The target was a bacterial mechanosensitive ion channel family protein.

Target sequence: MGDFIIAGDTMGVVERLGIKSTRISSLSGEQIILSNKDLTDSRVRNFKRMGRRRVLFRLGVTYQTSLERLREIPGLIREIVGEIEDAAFDRAHFSSYGDFSLVIEVVYYVIGNDYAKYMDTQQRINFRIHEEFGRRGIEFAYPTQTLFLQKTPE

Starting minibinder sequence: GIYTVYVRGKPLIIDPFRSKNVIELNARQKVREEDFTEELQEEVEEALLEFLKEKYPDVDYSEYDLSIDVWPVEEDGELYAKGFVKLRRRKR

In silico complex, binder last:
Amino acid sequence: MGDFIIAGDTMGVVERLGIKSTRISSLSGEQIILSNKDLTDSRVRNFKRMGRRRVLFRLGVTYQTSLERLREIPGLIREIVGEIEDAAFDRAHFSSYGDFSLVIEVVYYVIGNDYAKYMDTQQRINFRIHEEFGRRGIEFAYPTQTLFLQKTPE
Amino acid sequence: GIYTVYVRGKPLIIDPFRSKNVIELNARQKVREEDFTEELQEEVEEALLEFLKEKYPDVDYSEYDLSIDVWPVEEDGELYAKGFVKLRRRKR
């Protein structure tokens, strides 16, 4: 289960094996149900290592983050994800200006189909980001206000 | 930099990355579903390994753990063969 297969003109990841049928999730997300007889009668190509989970997450850093530090963040994230054997980095960008945050968008893939492995991988990335941001003085965003205090002369 | 090599006459786009402990190649080639075969995967893997050796000829590869894979992804309605090479420096 979770294997990528090609059976005749059908391609996708096996989601469920039933007694008489097999459910396949296509690469476009379409679910396809094939009889097990059709699978048996067709040339089936099984690619055991085709299960990959695409992960997208966002980080927010404060507007006080210098441009120099902001430019370093995508490369830092790429290095952190690179340290994890089961993760395949795709992209990281300063993607937008939020209400109180400079937003970094990150995409990577987790090798394998196990949901717990995905969660463990994301947690390891989060811990490493937390550690490296702390070491470099990069602050995660939080709601902010600017106050101007004025001392009235006499 | 972004690099292009050709596999089966189609461009394979390669984005290399190097840091102290990691060397990576992120690659993709636009494909049709019928063209994504085990043979294409092997050809993409071979092309990525050749690119790696040409781009980083002086690297002592015995100090790294290698992983390489090619898998299908869909982005913006288009199908790609996504290629990935990762070298992680072994703990000394």

No binding measurements were used here, and every structure and outcome was a computed prediction.

The first mutant changed Glu39 to Lys in the binder's helix, where the glutamate had formed a salt bridge with target Arg45. Predicted binding moved sharply downward, and the starting design remained the incumbent. The mutant could not be placed reliably on the target, possibly because an attraction to the arginine had become a repulsion.

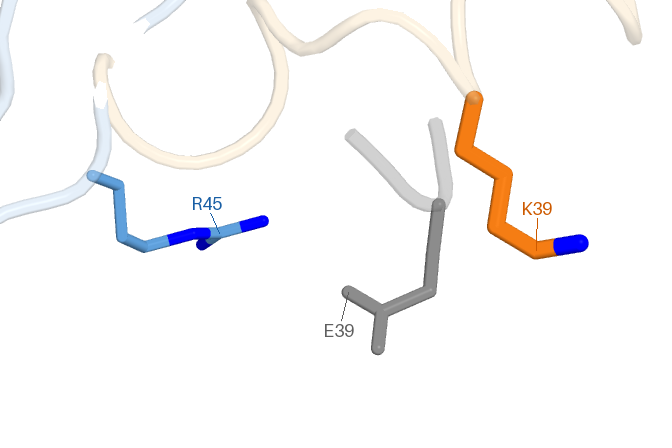
Binder Glu39 to Lys near target Arg45, overlaid on the earlier pose, with the old side chain gray, the new one orange and the target residue blue. Only one of the repeated predictions is pictured each time, with dashes for its possible hydrogen bonds; the text goes by what most predictions agree on, which may be fewer bonds.

The next mutant combined Pro16 to Glu in strand 2, Glu38 to Asn in the helix and Lys86 to Gln in strand 5. Pro16 had grazed target Arg78, Glu38 had rested against target Phe47, and Lys86 had hydrogen-bonded to the target backbone at Gly82, Ile84 and Ala87. Scoring suggested poorer binding, and the mutations were dropped. Gln86 kept none of those bonds, a plausible cost, although the other two positions also loosened their contacts.

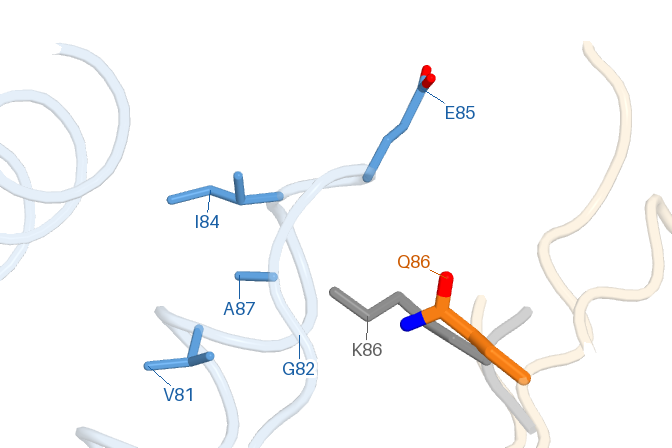
Binder Lys86 to Gln beside target Val81, Gly82, Ile84, Glu85 and Ala87.

Glu39 to Tyr replaced the binder's partner for target Arg45 with a neutral aromatic residue. The model indicated a much weaker interface, and the incumbent stood. No dependable pose emerged. Since tyrosine and lysine fared alike, loss of the carboxylate was a simpler explanation than repulsion alone.

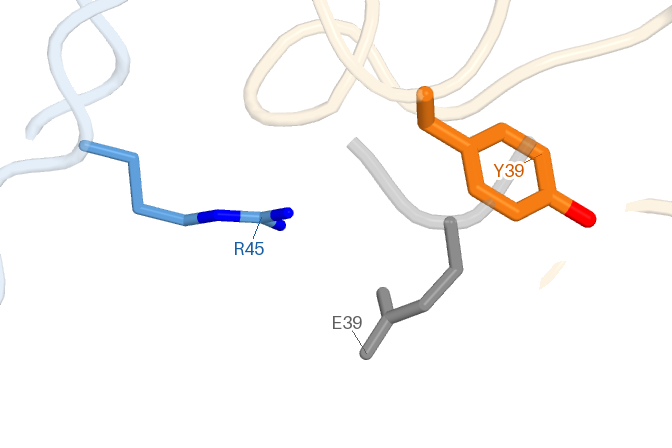
Binder Glu39 to Tyr near target Arg45, overlaid on the earlier pose.

Glu24 to Arg in strand 3 was tested with Asp69 to Asn and Pro72 to Gly in strand 4. Glu24 had paired with target Arg78 and Asp69 with target Arg49 and Arg52, while Pro72 had lain against target Phe4, Leu27 and Met50. The predicted direction for binding was steeply downward, and the set was discarded. The binder had no well-defined placement. Removing two acids that faced arginines was a likely cause, though added flexibility from glycine may have contributed.

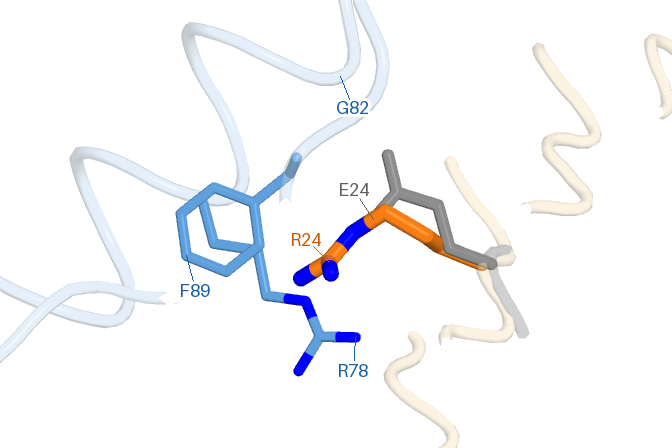
Binder Glu24 to Arg near target Arg78, Gly82 and Phe89, overlaid on the earlier pose.

Leu40 to Asp altered a binder helix position that had no persistent contact with the target. The calculation suggested better binding, and this mutant became the incumbent. Asp40 made no lasting contact either, but the pose shifted and binder Pro72 left target Phe4 and Met50. The contacts did not explain the gain.

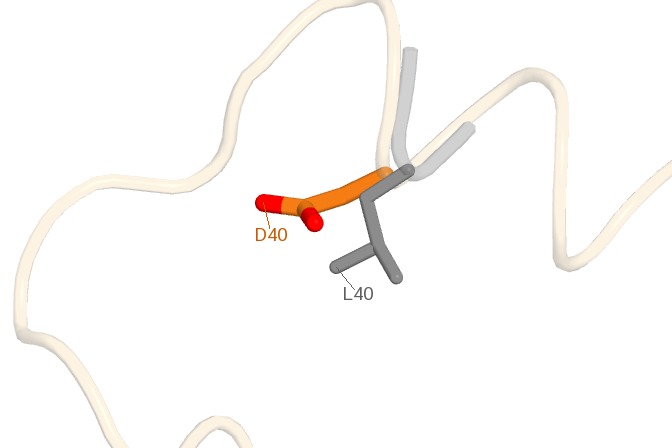
Binder Leu40 to Asp, with no target residue close enough to draw.

Another mutant carried Val22 to Ala in strand 3, Leu49 to Met in the helix and Lys82 to His in strand 5. Val22 had packed against target Gly82, Leu49 had lacked a regular partner, and binder Lys82 had formed a salt bridge with target Asp90 near target Arg91. The modelled interface weakened greatly, and none was kept. No reliable pose was found. Reduced packing at position 22 or loss of the charge at 82 could have been responsible.

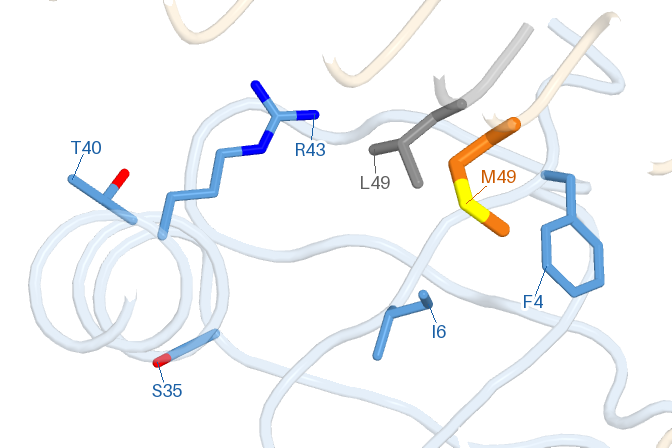
Binder Leu49 to Met with target Phe4, Ile6, Ser35, Thr40 and Arg43.

Pro16 to Ala changed the strand 2 residue that lightly touched target Arg78. Expected binding fell steeply, leaving the incumbent in place. In a shifted pose, strand 5 gained contacts, but binder Asp15 lost its backbone hydrogen bond to target Arg78, binder Glu24 lost its salt bridge to that arginine, and binder Ser19 left target Glu79. The rigid proline may have served mainly to position its neighbours.

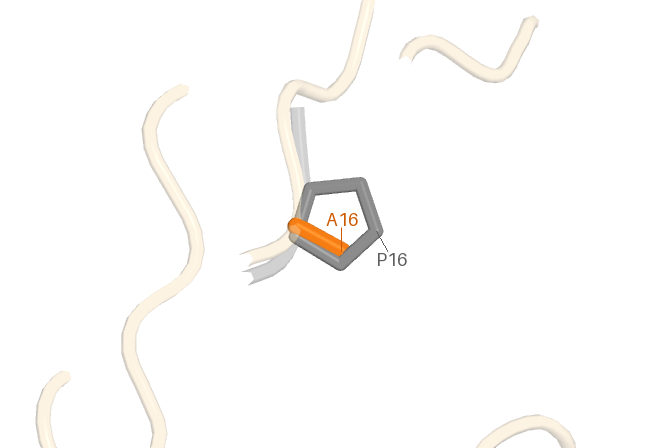
Binder Pro16 to Ala, with no target residue within drawing range.

Asp58 to Glu in a loop accompanied Ser67 to Lys and Ile68 to Thr in strand 4. Of the original residues, only Ile68 had reached the target, brushing its Arg43 and Phe47. Scoring pointed to better binding, and all three mutations entered the incumbent. Lys67 formed a salt bridge with target Asp86, while the other two made no stable contact. As the pose shifted, binder Glu24 exchanged its salt bridge with target Arg78 for a hydrogen bond to the target Phe89 backbone, and binder Asn26 bonded to Arg78. The new charge pair was a plausible source of the gain but was not tested alone.

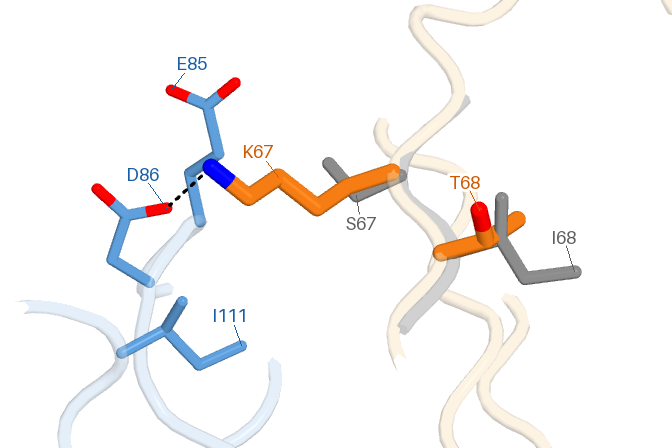
Binder Ser67 to Lys and Ile68 to Thr with target Glu85, Asp86 and Ile111.

Glu24 to Tyr replaced the strand 3 residue now bonded to the backbone of target Phe89. According to the model, the interface became far weaker, and the mutation was rejected. Tyr24 hydrogen-bonded to target Arg78 and packed against both it and Phe89, but binder Asp69 and Phe84 lost packing with target Ile111 and Ala87, respectively. The bulky ring may have made its own contacts at the expense of the wider fit, while removing a charge suited to Arg78.

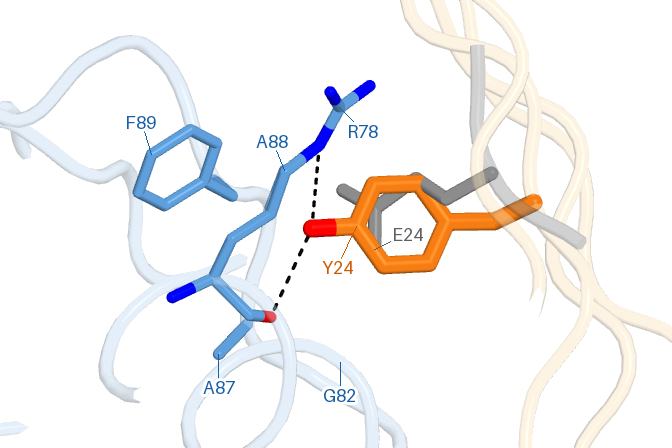
Binder Glu24 to Tyr among target Arg78, Gly82, Ala87, Ala88 and Phe89.

Trp71 to Leu shrank a strand 4 side chain that had lain against target Arg52, Ala88 and Tyr109. Computed binding went sharply downward, so tryptophan was retained. Leu71 touched target Arg52 and Ile111 but no longer Tyr109 or Ala88, and binder Asp69 lost its salt bridge to Arg52. The broad indole ring probably covered a surface that leucine could not span.

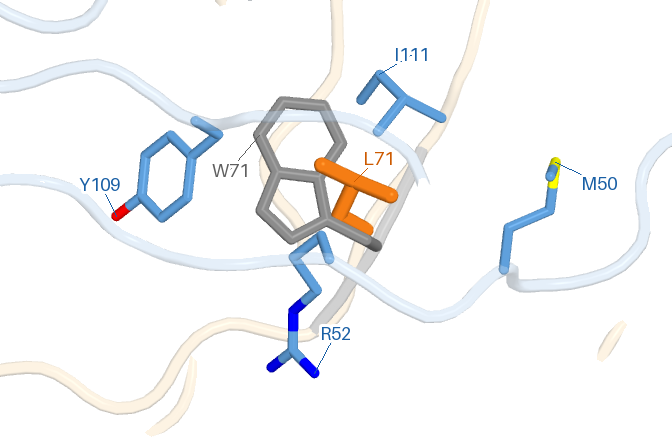
Binder Trp71 to Leu with target Met50, Arg52, Tyr109 and Ile111.

Val70 to Ala trimmed the adjacent strand 4 residue, which had only skimmed target Arg52. Evaluation predicted better binding, and the mutation was carried forward. Ala70 remained marginal to the interface. Elsewhere, binder Ser19 gained a hydrogen bond to target Glu79, binder Val22 reached target Glu83, and binder Trp71 traded target Ala88 for Ile111, while some other packing was lost. The benefit appeared indirect, perhaps a small resettling of the sheet.

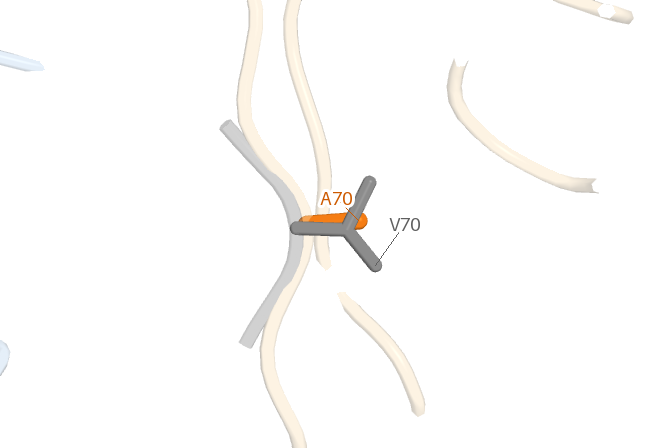
Binder Val70 to Ala, with no target residue near enough to show.

Val5 to Ile in strand 1, Asp35 to Glu in a loop and Glu46 to Lys in the helix changed three binder residues without regular target partners. The modelled interface was about as strong as before, and the incumbent was kept. The replacements also stayed out of contact, which probably explained the tolerance, although binder Glu24 and Lys86 lost their bonds to the target backbone at Phe89 and Val81, respectively.

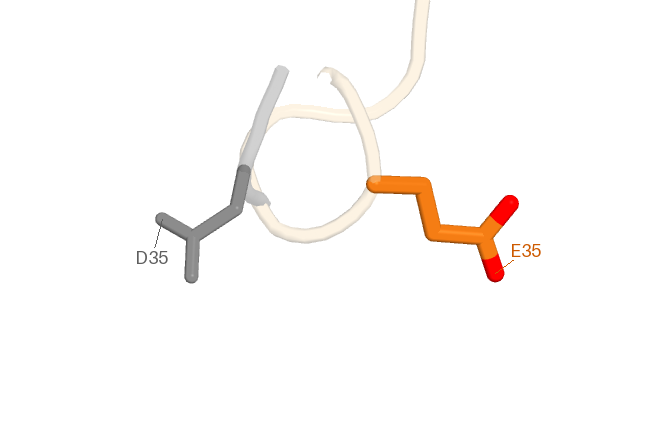
Binder Asp35 to Glu, with no target residue close enough to draw.

Asp15 to Ser altered a strand 2 residue that had held target Arg78 through a backbone hydrogen bond and a salt bridge. Predicted binding moved in neither direction appreciably, and the mutation was not adopted. Ser15 preserved the backbone bond and replaced the salt bridge with a hydrogen bond, suggesting that a negative charge was dispensable here.

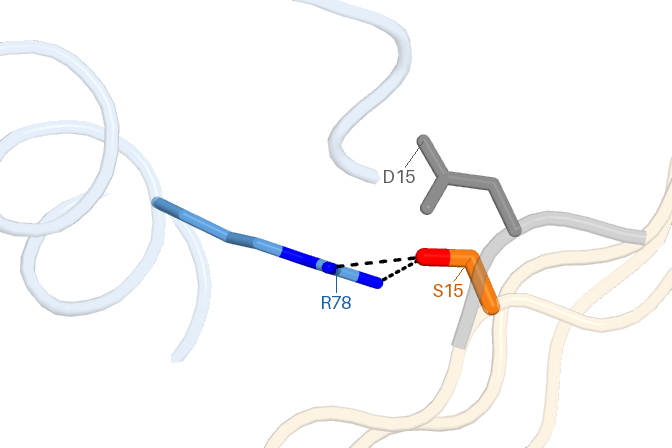
Binder Asp15 to Ser beside target Arg78.

Gln41 to Arg and Glu45 to Trp in the helix were combined with Thr68 to Tyr in strand 4. Gln41 had made glancing contact with target Arg52, and the other two had no consistent partners. Scoring suggested poorer binding, and the incumbent stayed. Arg41 placed a positive charge near target Arg52, neither aromatic residue engaged the target, and the shifted pose lacked the hydrogen bond from binder Ser19 to target Glu79. Repulsion was one possible cause among the three changes.

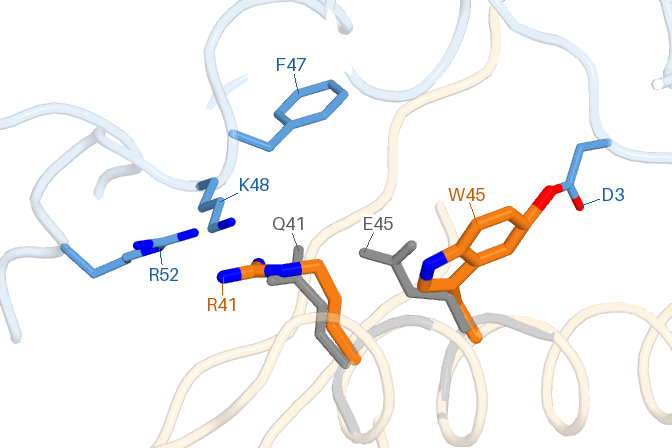
Binder Gln41 to Arg and Glu45 to Trp with target Asp3, Phe47, Lys48 and Arg52.

Asp15 to Asn and Pro16 to Glu in strand 2 came with Glu42 to Asp in the helix. Asp15 had bonded to target Arg78, Pro16 had brushed it, and Glu42 had made no lasting contact. The model reported a weaker interface, and the set was dropped. Asn15 still hydrogen-bonded to Arg78, but binder Ser19 lost its bond to target Glu79 and binder Val22 left target Glu83. Because serine had been tolerated at 15 and alanine had not at 16, suspicion fell on removal of the proline.

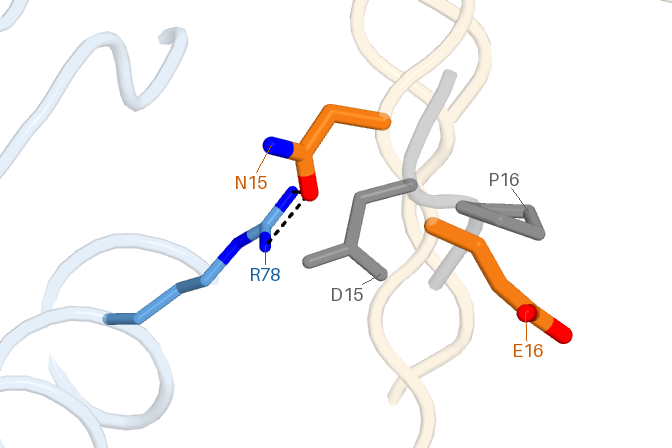
Binder Asp15 to Asn and Pro16 to Glu beside target Arg78.

Glu45 to Asp shortened a binder helix residue that had no stable target contact. The computed direction for binding was downward, and glutamate was retained. Asp45 found no partner either, yet the pose shifted, and binder Ser19 and Glu24 lost their hydrogen bonds to target Glu79 and Phe89. Local contacts offered no explanation, though aspartate generally suits a helix less well than glutamate.

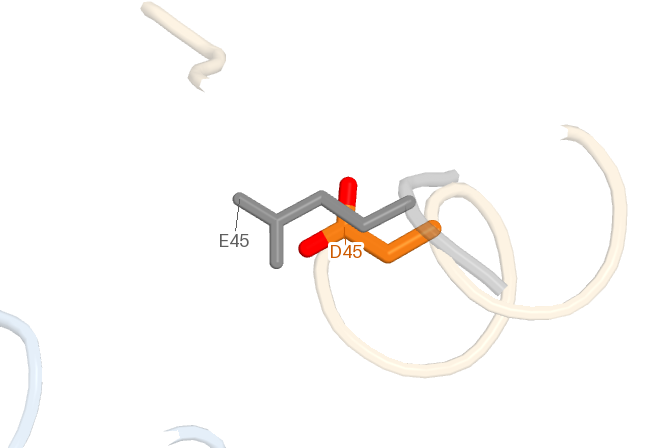
Binder Glu45 to Asp, with no target residue within drawing range.

Asp69 to Arg and Val73 to Ile in strand 4 were joined by Phe84 to Leu in strand 5. Asp69 had paired with target Arg52, Val73 had contacted target Tyr109, and Phe84 had covered target Ala88 and Ile111. The calculation suggested far poorer binding, and the mutant was set aside. It had no trustworthy pose. An arginine facing Arg52 was a likely liability, and both mutants lacking Asp69 fared badly, but neither isolated that position.

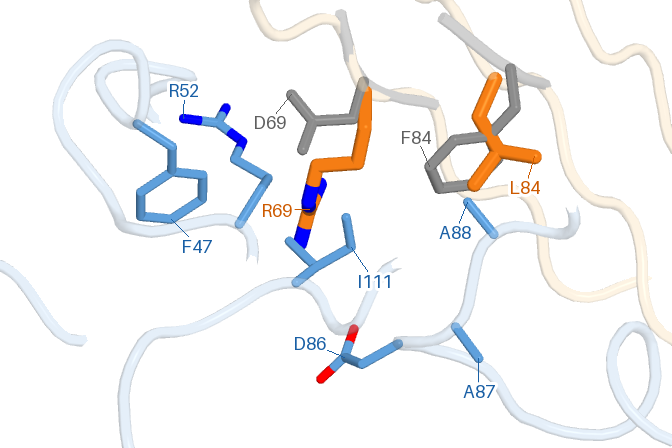
Binder Asp69 to Arg and Phe84 to Leu, overlaid on the earlier pose, with target residues including Arg52, Ala88 and Ile111.

Lys86 to Gln was examined alone, at the strand 5 position that had hydrogen-bonded to the target backbone at Val81, Gly82, Ile84 and Ala87. The model predicted a much weaker interface, and lysine was kept. Gln86 merely grazed target Gly82, and new backbone bonds from binder Lys67 and Arg88 did not compensate. The lysine's ammonium group probably capped the exposed carbonyls at the end of a target helix, a role poorly served by a shorter, neutral amide.

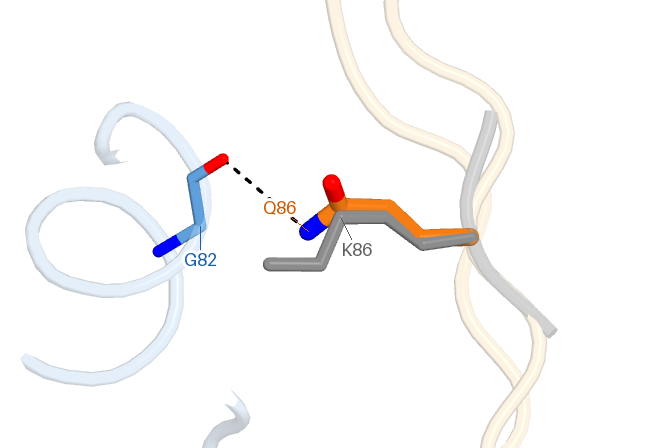
Binder Lys86 to Gln beside target Gly82.

The best design overall carried Leu40 to Asp, Asp58 to Glu, Ser67 to Lys, Ile68 to Thr and Val70 to Ala. Its predicted binding was far better than that of the starting design, and its interface was modelled with confidence.

Final sequence: GIYTVYVRGKPLIIDPFRSKNVIELNARQKVREEDFTEEDQEEVEEALLEFLKEKYPEVDYSEYDLKTDAWPVEEDGELYAKGFVKLRRRKR

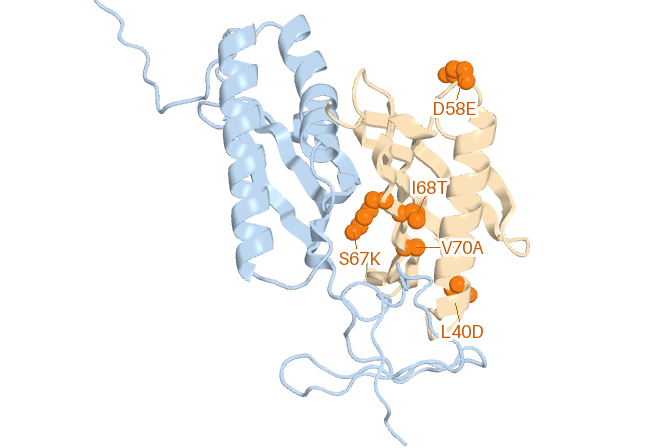
The whole final complex, with the target pale blue, the binder pale orange and side chains that differ from the start shown as orange spheres.

Overall, the predictions favored a binder that presented its strands to the target segment from Arg78 to Asp90 and to the patch formed by target Arg52, Tyr109 and Ile111. Single mutations gave the clearest support to four binder residues at this site: lysine at 86 for the backbone at the helix end, a broad aromatic at 71 for the patch, glutamate rather than a bulky ring at 24, and proline at 16, probably for shape. Position 15 accepted either aspartate or serine against target Arg78.

Less direct evidence, from combined mutations, favored an acid at binder position 69 opposite target Arg52, lysines at 67 and 82 opposite target Asp86 and Asp90, and hydrophobic packing from binder positions 22, 73 and 84. The predictions disfavored mutants that set positive charges against the target's arginines. They also cautioned against treating peripheral positions as free to vary: binder Asp40, Glu45 and Ala70 were preferred despite little or no target contact, and replacing Glu39 was costly in the starting design even though its salt bridge was absent from the final interface.